Scientist: The target is a DUF1311 domain-containing protein from Oceaniovalibus sp. ACAM 378: MMRFMLCVLAILPLPLMAQTTAQSAQFVDCARAQTQVDLNFCAAQDWREADVMLNDLWPLAMNMARSLGSTNGIAASDLLRDAQRAWIVYRDAACAAESQLVAGGSMMGQVAGECLARITRARSAELRLFLPDR

The starting nanobody, numbered sequentially, is: EVQLVESGGGLVQPGGSLRLSCAASGFFFFPYGMSWVRQAPGKGLEWVSYIAGFFDLTNYADSVKGRFTISRDNSKNTLYLQMNSLRAEDTASYYCARLTPSGRYFDVWGQGTLVTVSS

The predicted pose of the binder on its target:
Amino acid sequence: MMRFMLCVLAILPLPLMAQTTAQSAQFVDCARAQTQVDLNFCAAQDWREADVMLNDLWPLAMNMARSLGSTNGIAASDLLRDAQRAWIVYRDAACAAESQLVAGGSMMGQVAGECLARITRARSAELRLFLPDR
Amino acid sequence: EVQLVESGGGLVQPGGSLRLSCAASGFFFFPYGMSWVRQAPGKGLEWVSYIAGFFDLTNYADSVKGRFTISRDNSKNTLYLQMNSLRAEDTASYYCARLTPSGRYFDVWGQGTLVTVSS
Repeated sequence: MMRFMLCVLAILPLPLMAQTTAQSAQFVDCARAQTQVDLNFCAAQDWREADVMLNDLWPLAMNMARSLGSTNGIAASDLLRDAQRAWIVYRDAACAAESQLVAGGSMMGQVAGECLARITRARSAELRLFLPDR
Repeated sequence: EVQLVESGGGLVQPGGSLRLSCAASGFFFFPYGMSWVRQAPGKGLEWVSYIAGFFDLTNYADSVKGRFTISRDNSKNTLYLQMNSLRAEDTASYYCARLTPSGRYFDVWGQGTLVTVSS
């Protein structure tokens, strides 16, 4: 059934062409972006950068959680994974709500992307609590 | 619950046209990049097309460029694939898929819709 294939396909890298299309389509200097089209693109790029940083931290945090083992039959790594799944739902709902401040306008991409990036960076800071070494 | 549901597949003659739809539910659709991916019988997955969520960007595999058009309607949470000038080699199950924010992976898939191009 597709469930097993979906798990495998969810971790497979995209073809190089698909991975680069969003970046190669616009040559935007985000330090100087002024048009709404460029601001929307830069917000999407900012969210992408925040997501990359979180995904770099995630396996490190999970390794730490696995090393903590289980308490009362509940693995620490399962608790962290469940927290991350709930966080994704919260992130999307919170940013859907925040984007309604500009509903129907050309700014929706900027507001949504900035919200997603902000919440993702806050989550990365929380995951750093699970990193080994102080 | 996060779901993608494709529809619009069927039997069509070479040179014909079909329009596929993918209804998205259970997530904030607008910011996500989306793709169509197909699998011919007994073959591996082949990426077909991409559309960005935040800005006007589309891209196509060379094998479909000029014949297929990807589009989306964010007010209906729906992704589309217009397929024209269909050929026998377009026979496949067509899946819509959501990209992660990095664009590196597909993290949600539909169950697919079958397109058969046969005379």

All structures and binding effects here are model predictions, not measurements.

What does Pro31Ala/Ala52Gly/Phe54Ile/Phe106Met do to the nanobody?

Colleague: The modelled interaction gets much stronger, making this the working design. The pose shifts, and Met106 in CDR3 packs against target Leu14 and forms a backbone hydrogen bond with Leu12, where phenylalanine made only glancing contacts. Binder Phe28 gains a backbone hydrogen bond to target Asp92. Ala31 and Ile54 lose some packing, and Gly52 makes no steady contact. No single mutation can take the credit.

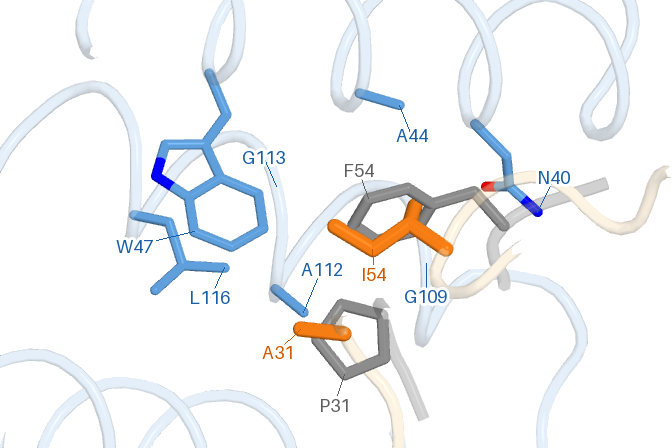
Phe54Ile and Pro31Ala near target Ala44, Trp47 and Leu116, with old side chains gray, new ones orange and target residues blue. Only one of the repeated predictions is pictured each time, with dashes for its possible hydrogen bonds; the discussion ignores those that don't recur across predictions.

Scientist: What about Phe28Trp/Phe30Tyr/Asn59His/Ser102Glu?

Colleague: It is predicted to bind far worse, with no reliable pose. In CDR1, Phe28 lay against target Cys95, Ala96 and Ala112, and Phe30 against Met108 and Gly109. Larger or more polar rings may suit these helical surfaces poorly, though the other mutations could also be responsible.

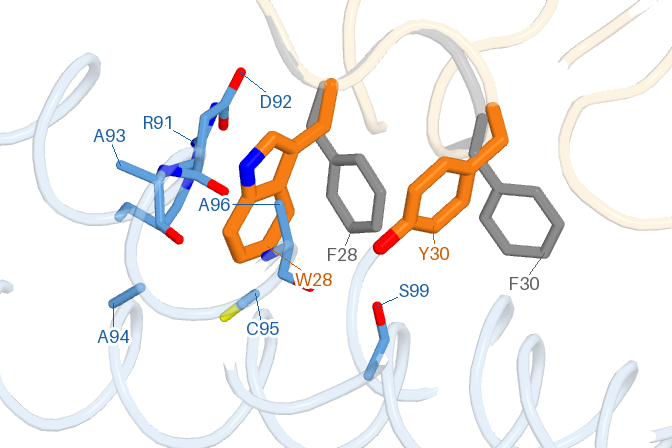
Phe28Trp and Phe30Tyr overlaid on the earlier pose, near target Asp92, Cys95 and Ala96.

Scientist: And Arg104Lys, in CDR3?

Colleague: Predicted binding is essentially unchanged, so arginine stays. Lysine keeps the backbone hydrogen bond to target Leu14, avoids arginine's close approach to the like-charged Arg48, and adds contact with Gln19. The shared backbone bond may matter more than the side chain.

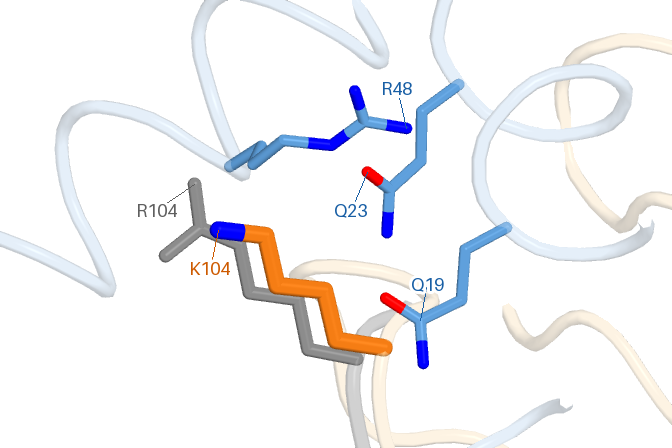
Arg104Lys beside target Gln19, Gln23 and Arg48.

Scientist: How does Ala31Ile/Met106Ser fare?

Colleague: The modelled interface deteriorates sharply. Ser106 keeps the backbone bond to target Leu12 but is probably too small and polar to pack on Leu14. Ile31 reaches target Leu116, while binder Phe28 loses its contacts with target Asp92 and Cys95. Either mutation could be costly.

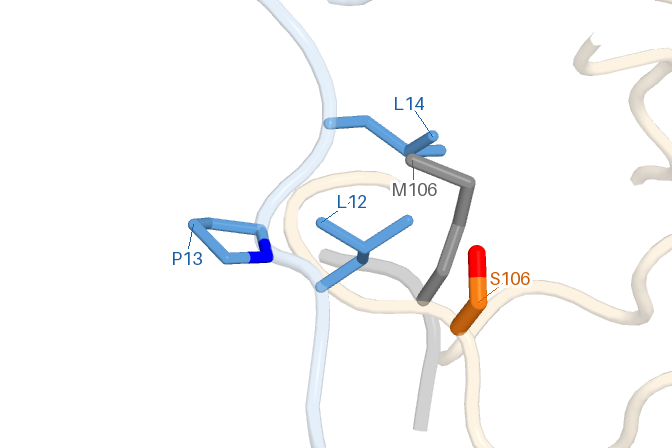
Met106Ser beside target Leu12, Pro13 and Leu14.

Scientist: What happens with Tyr50Val, in CDR2?

Colleague: Predicted binding is improved, and this becomes the working design. Tyrosine only grazed target Leu14, valine has no steady contact, and some packing elsewhere disappears. Removing bulk may help, but the contacts don't explain the gain.

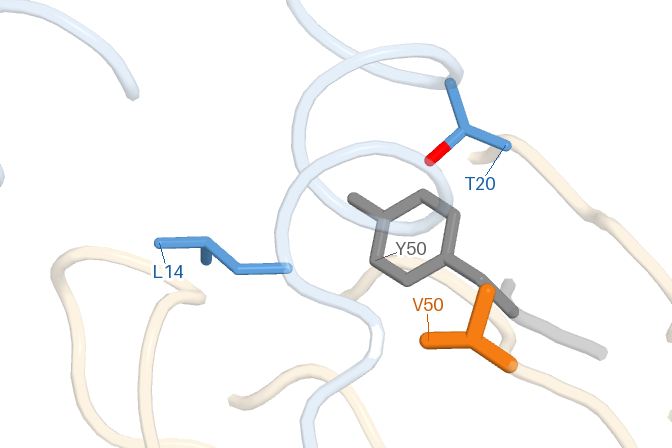
Tyr50Val near target Leu14 and Thr20.

Scientist: And Pro101Tyr?

Colleague: The modelled interaction gets much weaker, and the pose becomes uncertain. Proline packed against target Trp47 and Asp51. Tyrosine may be too bulky there, or CDR3 may need proline's rigidity.

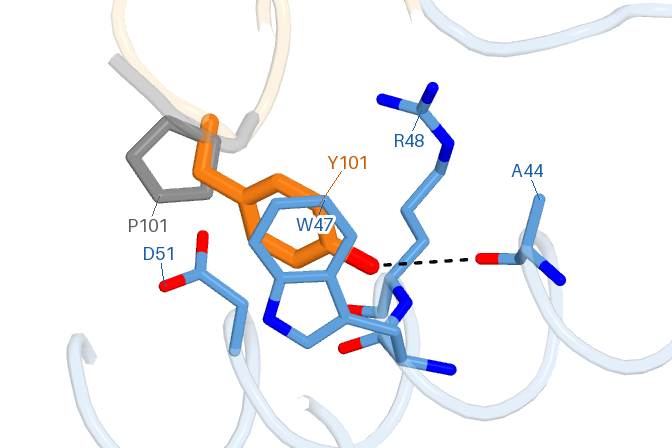
Pro101Tyr near target Trp47, Arg48 and Asp51.

Scientist: What does Ile54Phe/Leu57Glu do to CDR2?

Colleague: The modelled interface improves, and both mutations enter the working design. Like isoleucine, the restored Phe54 touches target Ala44 and Gly109; it gives up Asn40 but adds Trp47, Ala112 and Gly113. Alanine and glycine plausibly leave room for a flat ring to lie against the helices. Glu57 packs on target Ser24, where leucine had only marginal contacts, and binder Phe28 extends to target Met108 and Leu116.

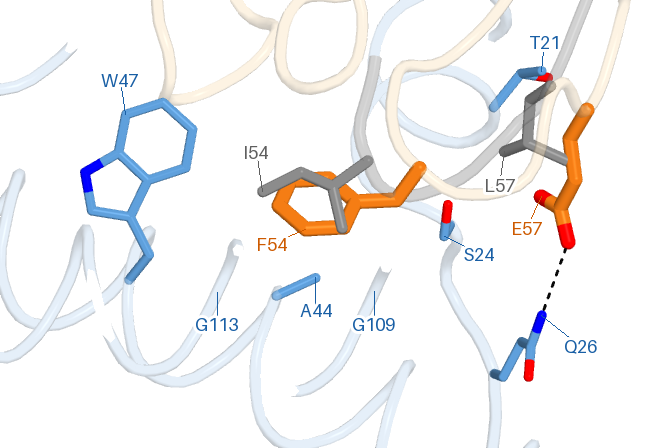
Ile54Phe and Leu57Glu with target Ser24, Ala44, Trp47, Gly109 and Gly113.

Scientist: How about Phe28Leu/Tyr32Phe/Asn59Tyr/Ser102Arg?

Colleague: Predicted binding is greatly reduced, with no dependable pose. Phenylalanine lacks the hydroxyl of Tyr32, which hydrogen-bonded to target Arg91 and Asp92. Phe28's broad packing and Asn59's hydrogen bond to target Thr21 are also at stake, so the cause is unresolved.

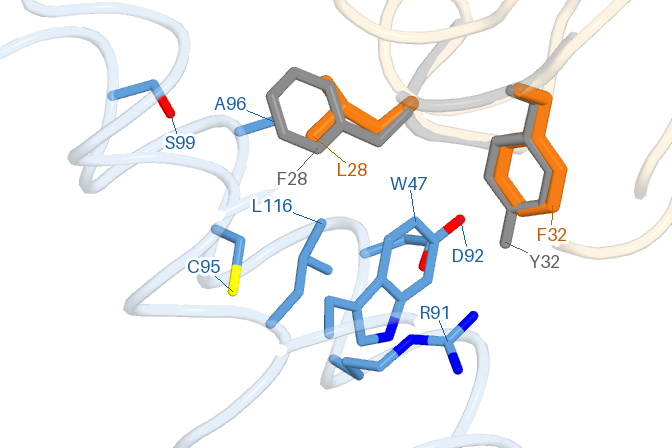
Phe28Leu and Tyr32Phe overlaid on the earlier pose, near target Arg91, Asp92 and Cys95.

Scientist: And Leu99Tyr, in CDR3?

Colleague: It is predicted to bind worse. Leucine packed on target Leu14, whereas tyrosine merely brushes Pro15 and Leu16. The pose shifts, and binder Val50 trades the contacts it now has with target Ala18 and Thr21 for Met17. A smaller aliphatic side chain seems to fit better.

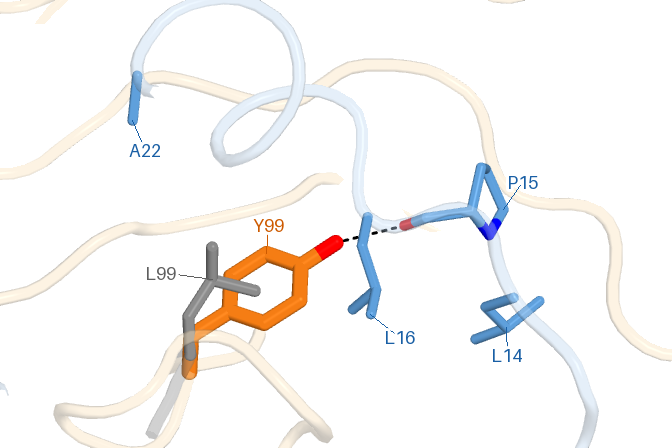
Leu99Tyr near target Leu14, Pro15 and Leu16.

Scientist: What comes of Phe27Leu/Tyr32Lys/Gly52Lys/Ser102Gly?

Colleague: The modelled interaction weakens greatly, leaving no trustworthy pose. Lys32 might pair with target Asp92, but brings positive charge near Arg91. Lys52 adds a long side chain where glycine just skimmed target Ala22. Neither explanation is isolated.

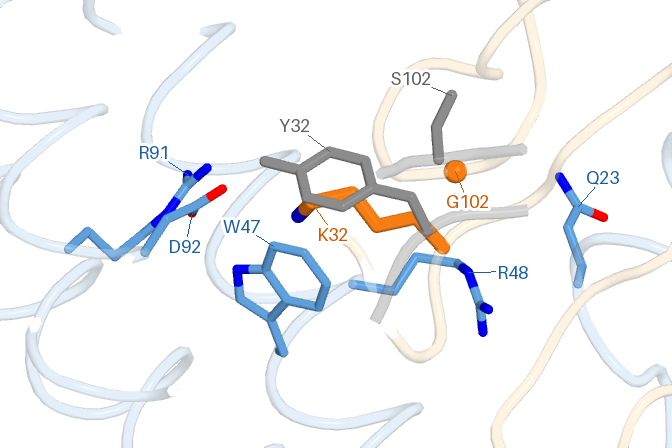
Tyr32Lys and Ser102Gly overlaid on the earlier pose, near target Gln23, Arg91 and Asp92.

Scientist: And Tyr32Arg/Gly103Leu?

Colleague: Predicted binding falls steeply, and the pose is unresolved. Arginine could be repelled by target Arg91, which tyrosine hydrogen-bonded. Gly103 lay lightly against target Leu14, Gln19, Ala22 and Gln23, where leucine may not fit.

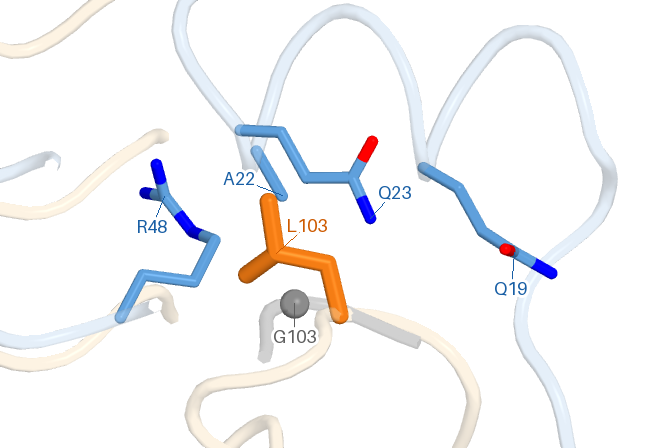
Gly103Leu overlaid on the earlier pose, near target Gln19, Ala22 and Gln23.

Scientist: What about Phe28Val/Glu57Asn/Asn59Tyr/Gly103Ile?

Colleague: The modelled interface deteriorates badly, with no convincing placement. Valine is unlikely to span the target surface from Cys95 to Leu116 as Phe28 did, and isoleucine could crowd the CDR3 loop. The two CDR2 mutations may contribute too.

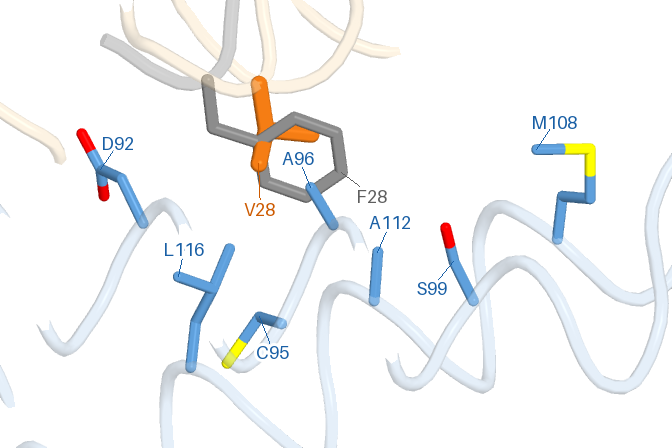
Phe28Val near target Cys95, Ala96, Met108 and Leu116.

Scientist: How does Ala31Lys/Gly52Trp/Pro101Ser/Arg104Thr turn out?

Colleague: It is predicted to bind much worse, without a settled pose. Ala31 and Pro101 both packed on target Trp47, and polar replacements may suit that ring poorly. Tryptophan could also overfill position 52.

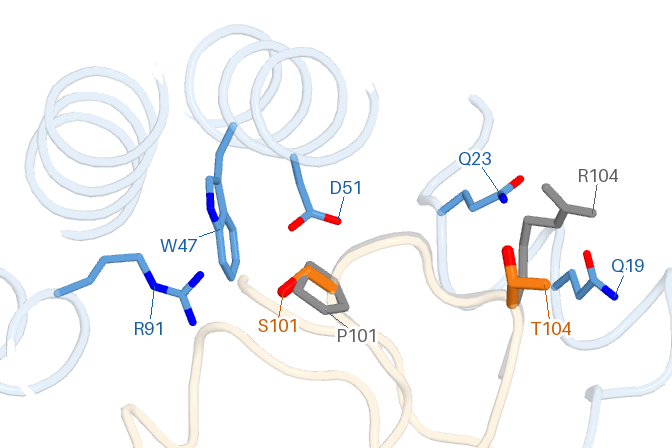
Arg104Thr and Pro101Ser overlaid on the earlier pose, near target Gln19, Trp47 and Asp51.

Scientist: And Glu57Ser alone?

Colleague: The modelled interaction gets weaker. Serine loses the packing on target Ser24 and only grazes Thr21. With no salt bridge seen for glutamate, its reach may be what helps, though leucine did not make that contact either.

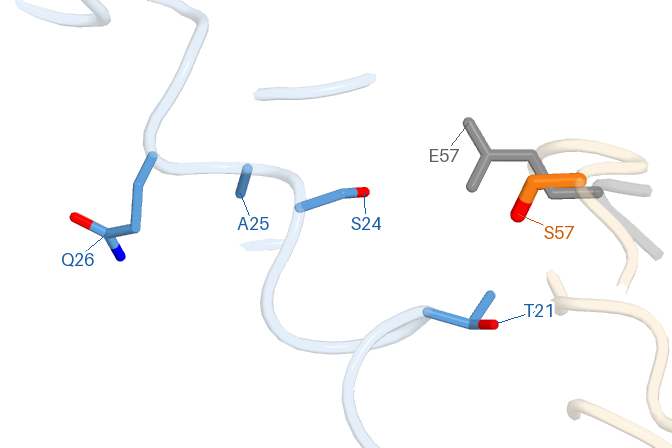
Glu57Ser near target Thr21, Ser24 and Gln26.

Scientist: What does Phe30Leu/Phe54Leu/Phe55Ile/Thr58Ile do?

Colleague: Predicted binding is heavily reduced. Leu30 scarcely reaches target Met108 and Ala112; Leu54 loses Gly109, Ala112 and Gly113; Ile55 loses Asn40; and Ile58 has no steady contact. New hydrogen bonds elsewhere don't compensate. Together, the aliphatic side chains seem to cover these helices less well than the rings did.

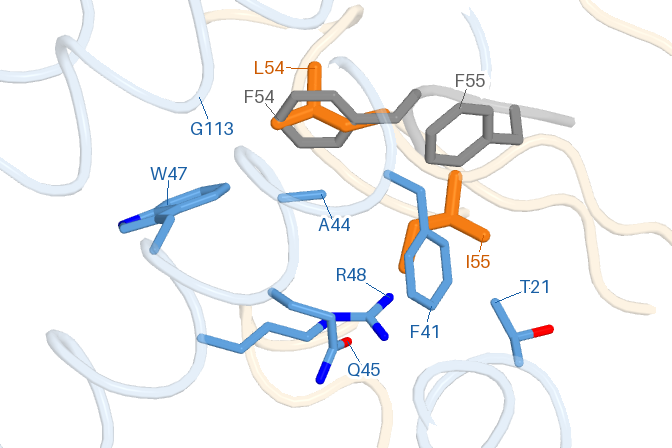
Phe54Leu and Phe55Ile near target Phe41, Ala44, Trp47 and Gly113.

Scientist: And Tyr32Ile/Phe54Trp?

Colleague: The modelled interaction is far weaker, and no clear pose emerges. Isoleucine cannot make tyrosine's side-chain hydrogen bonds to target Arg91 and Asp92, and tryptophan may be too large for the space between Ala44 and Gly113. Either could be enough.

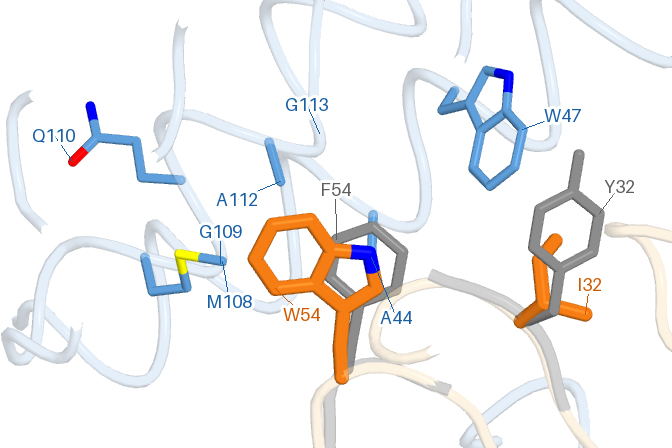
Phe54Trp and Tyr32Ile overlaid on the earlier pose, near target Ala44, Trp47 and Gly113.

Scientist: What about Phe55Trp/Pro101Lys?

Colleague: It is predicted to bind far worse, with the pose in doubt. Tryptophan may disturb Phe55's fit against target Asn40, Phe41 and Ala44. Lysine might pair with target Asp51, but it removes proline, whose replacement alone was already very costly.

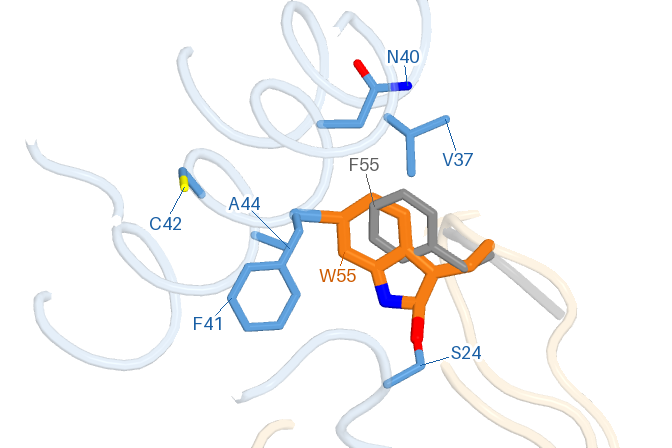
Phe55Trp near target Asn40, Phe41 and Ala44.

Scientist: Which candidate is best overall?

Colleague: The one carrying Pro31Ala/Tyr50Val/Ala52Gly/Leu57Glu/Phe106Met, with Phe54 restored. It has a confidently modelled interface and is predicted to bind far better than the start: EVQLVESGGGLVQPGGSLRLSCAASGFFFFAYGMSWVRQAPGKGLEWVSVIGGFFDETNYADSVKGRFTISRDNSKNTLYLQMNSLRAEDTASYYCARLTPSGRYMDVWGQGTLVTVSS

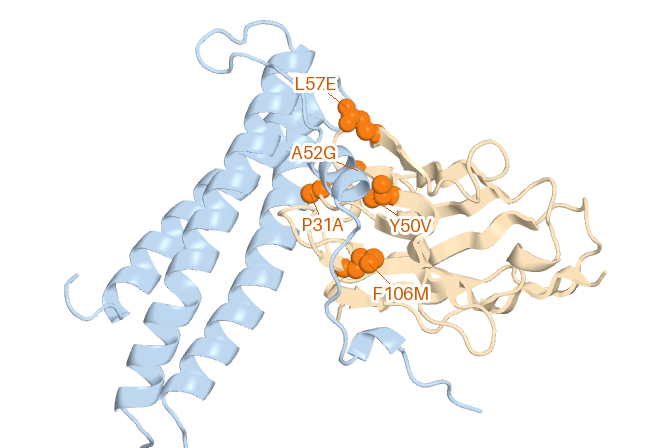
The final complex, with target pale blue, binder pale orange and side chains differing from the start as orange spheres.

Scientist: So what does this target want from a binder?

Colleague: The predictions favor phenylalanines at binder positions 28, 30, 54 and 55, lying against helical surfaces rich in alanine and glycine. They favor Tyr32 hydrogen-bonding to target Arg91 and Asp92, and compact Ala31 and Pro101 against target Trp47. Along the target's loop at Leu12 and Leu14, they favor hydrophobic packing from binder Leu99 and Met106, plus backbone hydrogen bonds from positions 104 and 106. Position 104 accepts arginine or lysine.

Single mutations support valine over tyrosine at 50 and glutamate over serine at 57, and argue against tyrosine at 99 or 101. The predictions also discourage resizing the phenylalanines, replacing Tyr32, or adding bulk at Gly52 and Gly103, though that advice is less certain because those mutations came in combinations.